Student: The target is a DUF3037 domain-containing protein from Clostridium.

Target sequence: MFNIDYSILCHHPSLVSKDCITLAILLFNRDTKETALISTQNWDRVHLFNENLDIDLVKLQLEGIEDEIVDIAKAPKFSLEKYTKFYINDLKFTEIISTKADNFEDFVKKCSKQYLISDFNEKIIIK

Starting minibinder sequence: SSRREEIARILRRMLAAQMEHLERIIGEEFEEAAERGGSLQDVAETYELFSRGRRGRYRFMLSKL

Predicted structure:
């Protein structure tokens, strides 16, 4: 059993509206320090949701998270809660969800299907 | 191209906002540690970790333009 923390990265077109669209899932295995980033590849649904969203900028922001998380997640002072707490608005992380699983990769694939329902070829990076 | 320059300007503004946010949260953690006898060194190490990570992330994104 591994202890897994994860958070959903969403785009919120309004600071007061509950409407949001899932862009990515960031996962952290507290026992092994492994990370996973599941990123949407269906940008048409994102554009349809908010035609004014700069998709190129959002893609770049996701690449930035992918690059950052690998090294920072190995540090003793790292926690996913702190990482997401320090992350700023426009794209927002949900509250941390903590769970247990027997296999990290299998759980990552389960999360992909559960949270990115309309993606068939989402990008999954496990480090 | 002018689009690359526009995105670069946006990223630099976002980095500034990210650092301001980090500093505000860390300032609150310093105050809490001082009040409750917590480790000021642990808070400082947390700040160094996440500030370095954040600057690195934006340096990476700028390099992709």
């Amino acid at each position: 059993m591994f202890n897994i923390d994860y958070s959903i990265l969403c785009h919120h077109p309004s600071l007061v509206s509950k409407d949001c669209i899932t862009l990515a899932i960031l996962l952290f295995n507290r026992d092994t320090k492994e990370t996973a980033l599941i990123s949407t590849q269906n940008w048409d649904r994102v554009h349809l949701f908010n035609e004014n969203l700069d998709i190129d900028l959002v893609k770049l922001q996701l690449e930035g998270i992918e690059d950052e998380i690998v090294d920072i997640a190995k540090a003793p002072k790292f926690s996913l809660e702190k990482y997401t707490k320090f992350y700023i608005n426009d794209l927002k992380f949900t509250e941390i969800i903590s769970t247990k699983a027997d296999n990290f990769e299998d759980f990552v694939k389960k999360c992909s299907k559960q949270y990115l329902i309309s993606d068939f070829n989402e990008k999954i990076i496990i480090k | 191209s002018s689009r690359r320059e526009e995105i670069a300007r946006i990223l630099r503004r976002m980095l500034a906002a990210q650092m301001e946010h980090l500093e505000r949260i860390i300032g609150e953690e310093f105050e809490e540690a001082a009040e409750r006898g917590g480790s000021l060194q642990d808070v400082a190490e947390t700040y160094e970790l996440f500030s370095r990570g954040r600057r690195g992330r934006y340096r990476f994104m700028l390099s992709k333009l």

Tutor: All structures and effects on binding here are computed, not measured, and reflect how a structure prediction model judges the interface.

Student: What does L22Y/M61T do to the binder?

Tutor: It is predicted to diminish binding sharply. Originally, binder L22 rests against target F86, and binder M61 against target L60 and G64. The mutant cannot be placed reliably on the target, so its contacts are unknown and neither substitution can be blamed alone.

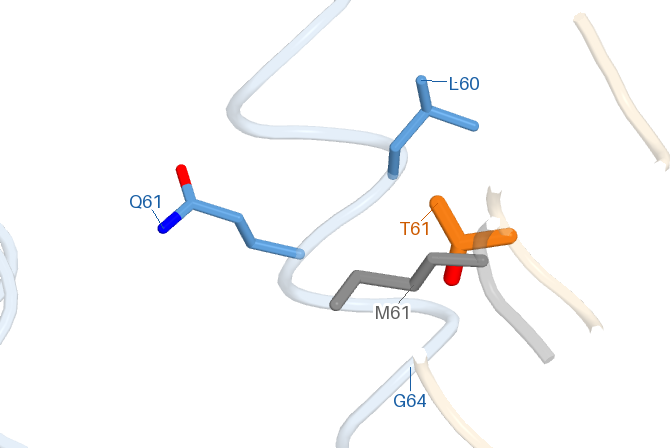
M61T beside target L60, Q61 and G64, with the old side chain gray, the new one orange and target residues blue. Here and below, any dashes link polar atoms that lie close in one sampled model; the text counts only contacts that most of the models share.

Student: And F50R/M61H?

Tutor: A large predicted loss, again without a dependable pose. Binder F50 normally sits among target I72, F78, K82, Y83 and F86. A charge probably suits this largely hydrophobic pocket poorly, though replacing binder M61 may also matter.

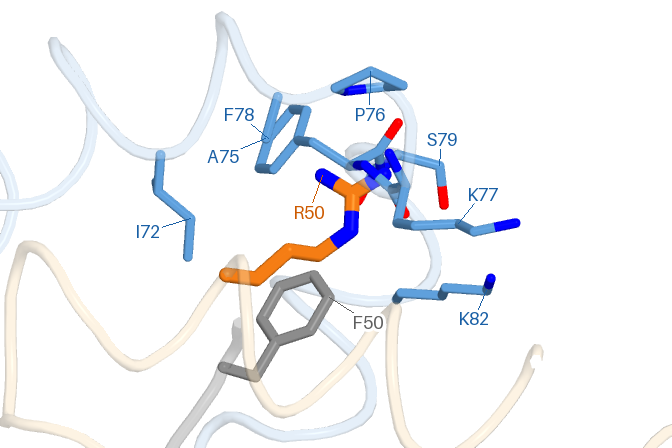
F50R, overlaid on the earlier design's pose, near target I72, F78 and K82.

Student: What about E29D/G53S?

Tutor: The modelled interaction gets much weaker. Binder E29 only grazes target K85 and F86, and the shorter aspartate makes no lasting contact. The serine meets target I72, but binder L49 loses target F78, and binder R54 loses its backbone hydrogen bond to target E68. The two substitutions' effects cannot be separated.

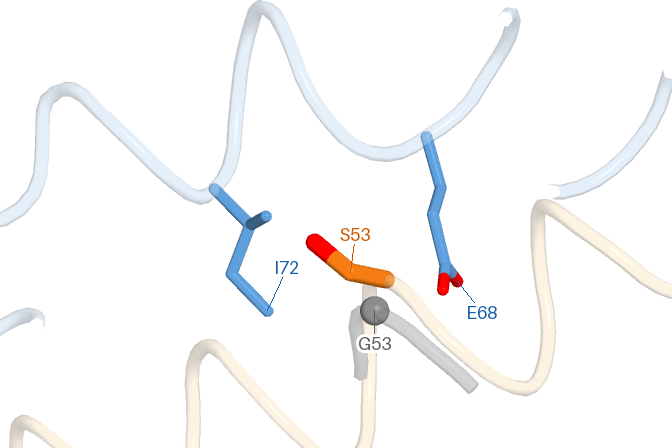
G53S with target E68 and I72.

Student: How does L49R fare?

Tutor: It is predicted to destabilize the complex greatly. The leucine, on the binder's second helix, nestles against target I72, A75, K77 and F78. Arginine instead forms a salt bridge with target D71 and lies along K74 and A75, while neighbouring contacts rearrange. The new charge pair apparently cannot replace the hydrophobic fit.

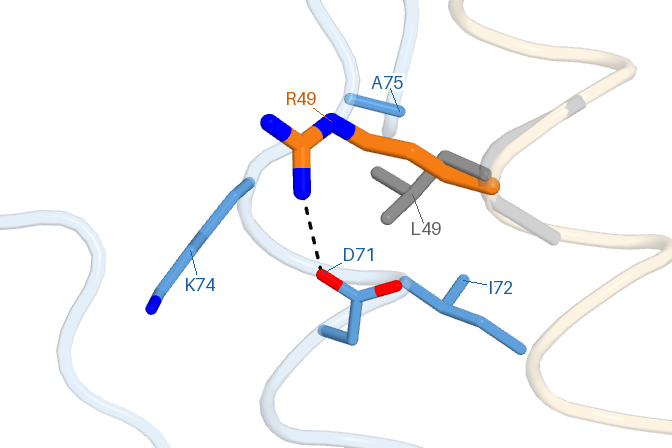
L49R, with the old binder overlaid on the new pose, near target D71, I72, K74 and A75.

Student: What happens with F60M?

Tutor: It is expected to enhance affinity, and this mutant becomes the working design. Phenylalanine lies against target E63, G64 and D67, and methionine keeps E63 and D67. A flexible chain may settle more easily on this helix surface, but the contacts offer no clear explanation.

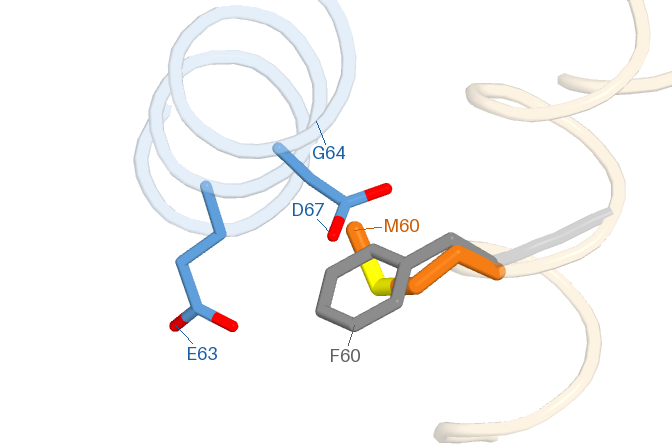
F60M with target E63, G64 and D67.

Student: And L22V/E45D?

Tutor: The predicted loss is large. Valine still reaches target F86, but aspartate hardly reaches target K77, where glutamate lay. A salt bridge from binder E29 to target K85 also disappears. Both side chains get shorter, and either could loosen the fit.

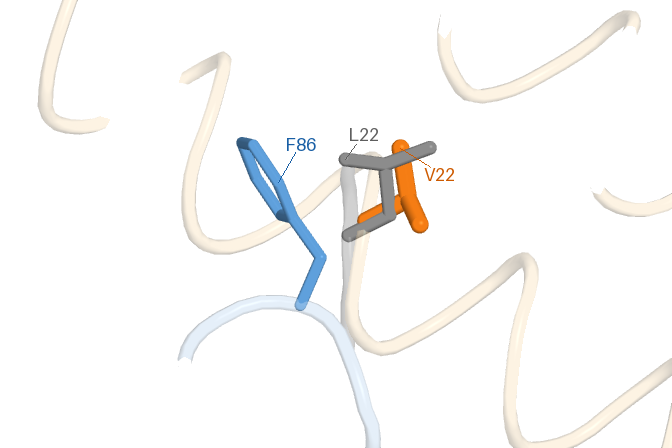
L22V with target F86.

Student: What about R57M/M60F?

Tutor: The pair is predicted to boost binding and is carried forward. At binder position 57, methionine gives up arginine's salt bridge to target E68 and contact with Y87, and lies against G64, I65 and E68. The restored phenylalanine regains target G64. The working design now differs from the start only by R57M, so that substitution earns the net gain, perhaps because a nonpolar chain suits the surface around target G64 and I65.

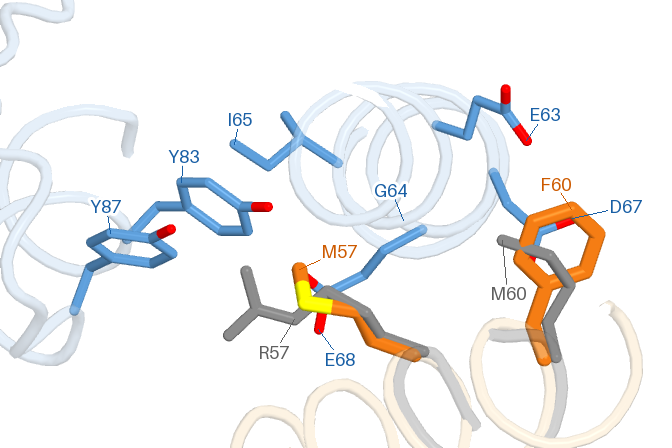
R57M/M60F with target E63, G64, I65, D67, E68 and Y87.

Student: What does F50V do?

Tutor: It is expected to reduce affinity severely. Of the target pocket that surrounds phenylalanine, valine reaches only F86, and binder L49 also loses target K77 and F78. Valine is hydrophobic but seems too small to fill the space.

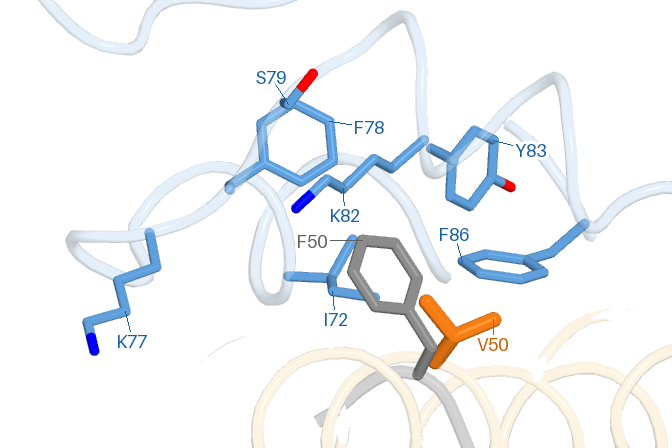
F50V with target I72, F78, K82, Y83 and F86.

Student: And F50Y?

Tutor: Predicted binding is about the same, so phenylalanine stays. Tyrosine keeps the pocket contacts and adds a hydrogen bond to the backbone of target S79, while binder D42 and E45 lose their packing against target K77. A large aromatic ring appears to be what counts.

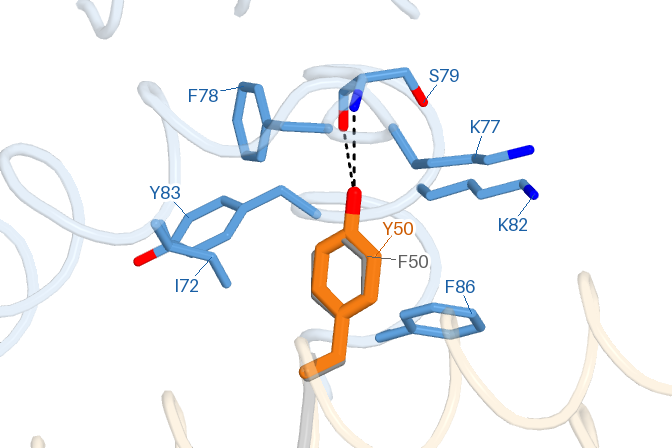
F50Y with target I72, F78, S79, Y83 and F86.

Student: How about Q18R?

Tutor: The modelled interaction becomes far weaker. Glutamine, on the binder's first helix, touches target I88 and hydrogen-bonds to its backbone. Arginine lies against target Y87 and I88 without that bond, suggesting that a well-placed amide matters more here than reach.

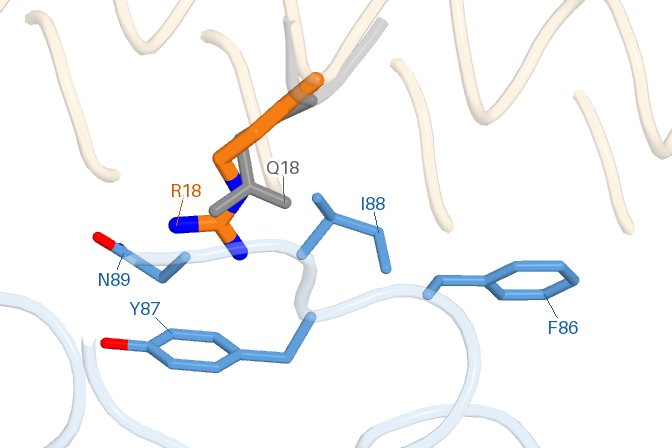
Q18R with target F86, Y87, I88 and N89.

Student: What comes of R3D/I26V?

Tutor: It is predicted to diminish binding. Binder R3 forms salt bridges with target D54 and D56, whereas aspartate holds no contact and brings a like charge. Binder position 26 merely brushes target F86 either way. The charge reversal is the likelier cause, though it is not isolated.

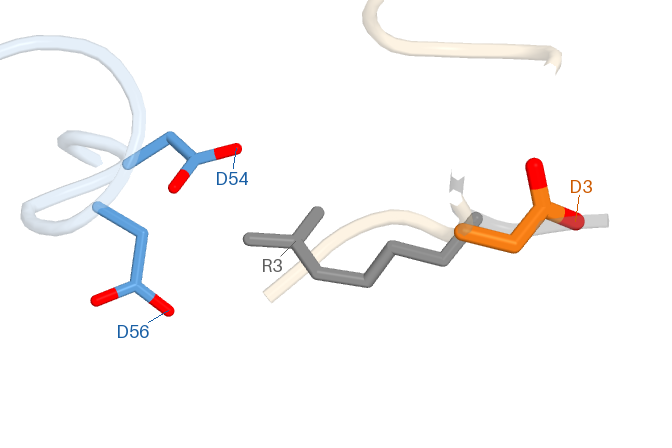
R3D with target D54 and D56.

Student: And R54K?

Tutor: Expected affinity is essentially unchanged, and arginine stays. Its salt bridge and backbone hydrogen bond to target E68 go, while lysine touches target F86 and bonds to its backbone. The two arrangements may be of similar worth.

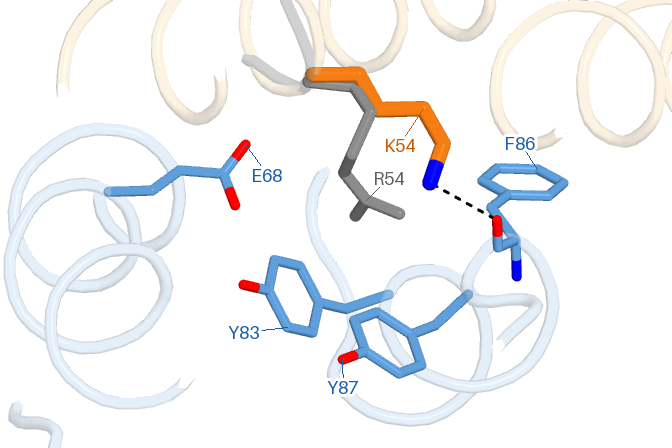
R54K with target E68, Y83, F86 and Y87.

Student: What about D42E/L49R?

Tutor: This mutant is predicted to destabilize the complex markedly. Arginine again leaves target I72 and F78 for D71. At binder position 42, glutamate touches target P76 and K77 but lacks aspartate's salt bridge to K77. Given its earlier result alone, L49R could be enough to explain this.

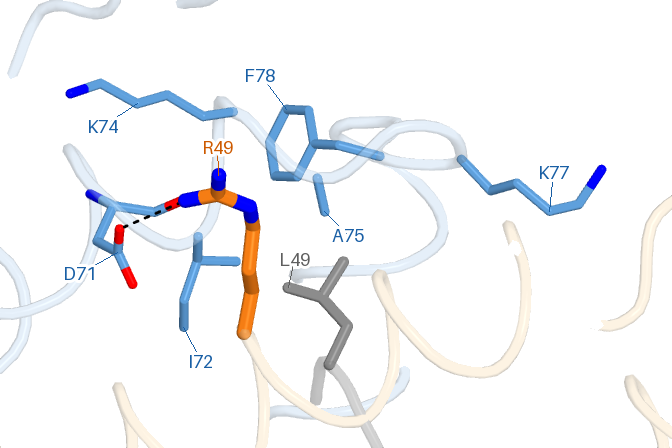
L49R with target D71, I72, K74, A75, K77 and F78.

Student: How does L22W fare?

Tutor: It brings a predicted loss. Tryptophan contacts target F86 as leucine does, but binder T46 loses that same residue and binder E45 loses target K77. The bulky ring may nudge the binder's second helix out of place.

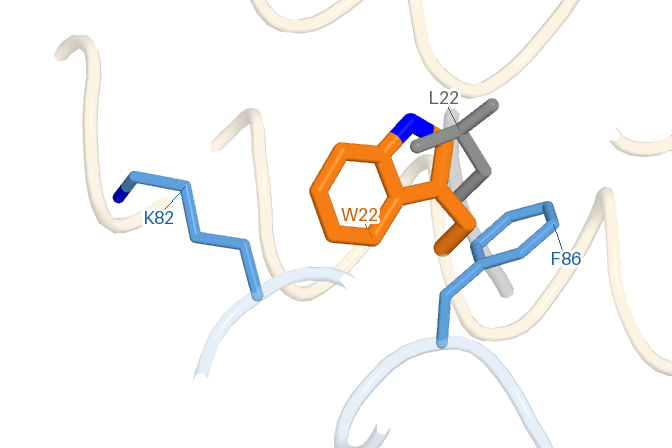
L22W with target K82 and F86.

Student: And M14Q/I25N?

Tutor: The modelled interaction gets stronger, and both substitutions join the working design. Where methionine simply touched target Q61, glutamine hydrogen-bonds to Q61 and N89, a plausible match of amides. Asparagine keeps isoleucine's contact with target F86 but not K85. Binder I26 also settles against target F86, and binder E29 pairs with target K82. The credit belongs to the substitutions jointly.

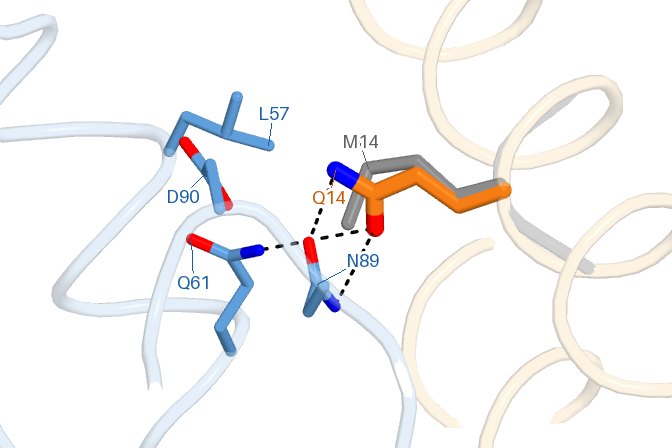
M14Q with target L57, Q61, N89 and D90.

Student: What does F60L/K64H do?

Tutor: Predicted binding holds level, so neither is kept. Leucine retains target E63 and D67 but not G64. Histidine hydrogen-bonds to target E63, replacing lysine's salt bridge there and its contact with target L60. This end of the binder seems fairly tolerant.

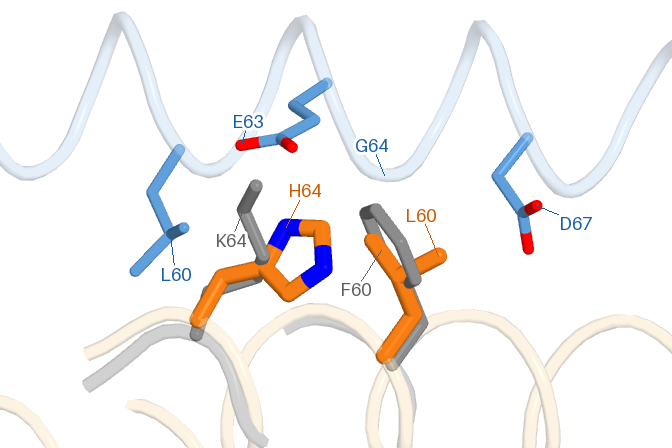
F60L/K64H with target L60, E63, G64 and D67.

Student: What about A17G/H21T?

Tutor: It is expected to reduce affinity. Binder H21 hydrogen-bonds to the backbone of target K85 and touches F86 and I88, while threonine keeps only I88. Glycine loses alanine's faint touch on target I88 and may make the helix less stable. Either substitution could contribute.

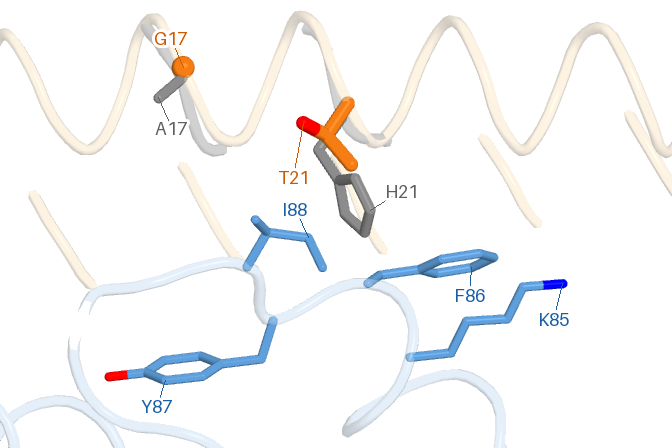
A17G/H21T with target K85, F86, Y87 and I88.

Student: And N25G/F50Y?

Tutor: There is no clear predicted gain or loss, and the working design stands. Tyrosine again fills the pocket and bonds to the backbone of target S79, while glycine keeps little of asparagine's contact with target F86. Since F50Y alone is neutral, the side chain at binder position 25 probably contributes little.

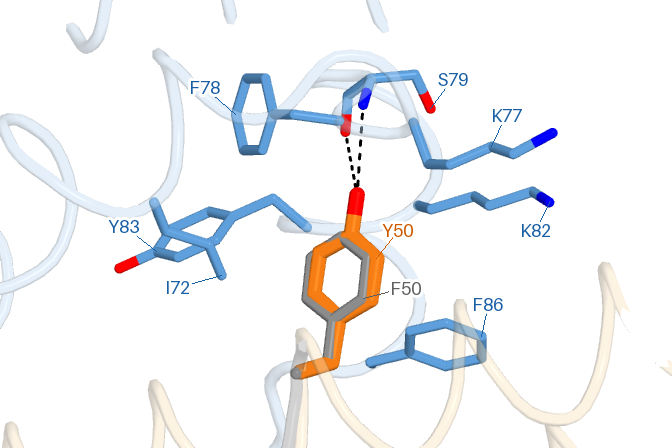
F50Y with target I72, F78, S79, K82, Y83 and F86.

Student: How about G53H?

Tutor: The modelled complex is about as stable as before, so glycine stays. Histidine lies against target E68, D71 and I72, where glycine makes scant contact. However, binder E29 loses its salt bridge to target K82, and binder R54 its hydrogen bond to the backbone of target F86. As histidine is accommodated, bulk alone is unlikely to explain the E29D/G53S result.

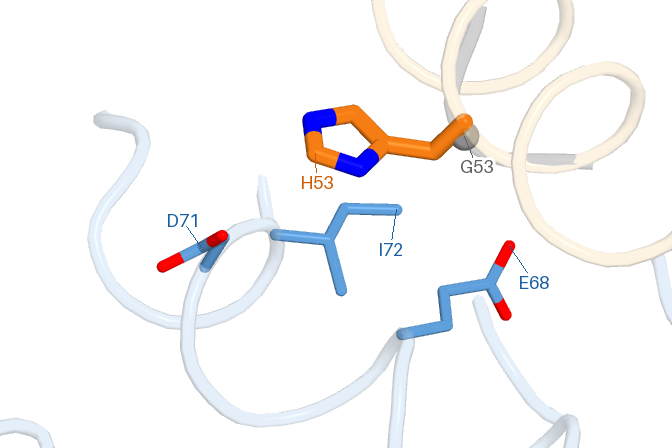
G53H with target E68, D71 and I72.

Student: Which design comes out best overall?

Tutor: The one carrying M14Q/I25N/R57M. It is predicted to bind far better than the start, with a confidently modelled interface.

Final sequence: SSRREEIARILRRQLAAQMEHLERNIGEEFEEAAERGGSLQDVAETYELFSRGRRGMYRFMLSKL

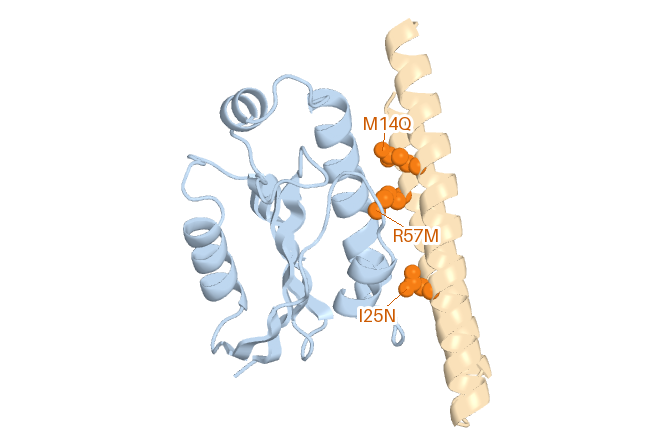
The final complex, with the target pale blue, the binder pale orange and side chains that differ from the start as orange spheres.

Student: So what does this target want from a binder?

Tutor: The predictions favor a hydrophobic centre: phenylalanine or tyrosine at binder position 50 for the pocket lined by target I72, F78, Y83 and F86, with binder L49 alongside and a medium-sized leucine at binder position 22 against target F86. They prefer methionine to arginine at binder position 57, over target G64 and I65. Binder M61 may matter too, though it never changes alone.

Around that centre, they favor binder Q18 and H21 for hydrogen bonds to the target backbone, probably binder Q14 for target Q61 and N89, and a positive charge at binder position 3 facing target D54 and D56. Of these, only Q18 is supported by a single substitution. Binder positions 25, 54, 60 and 64 allow some variety.

They disfavor arginine at binder positions 18 and 49, a small side chain at 50 and tryptophan at 22. Paired substitutions also caution against a charge at 50 or an acid at 3. Above all, they favor preserving the hydrophobic fit over trading it for a new salt bridge.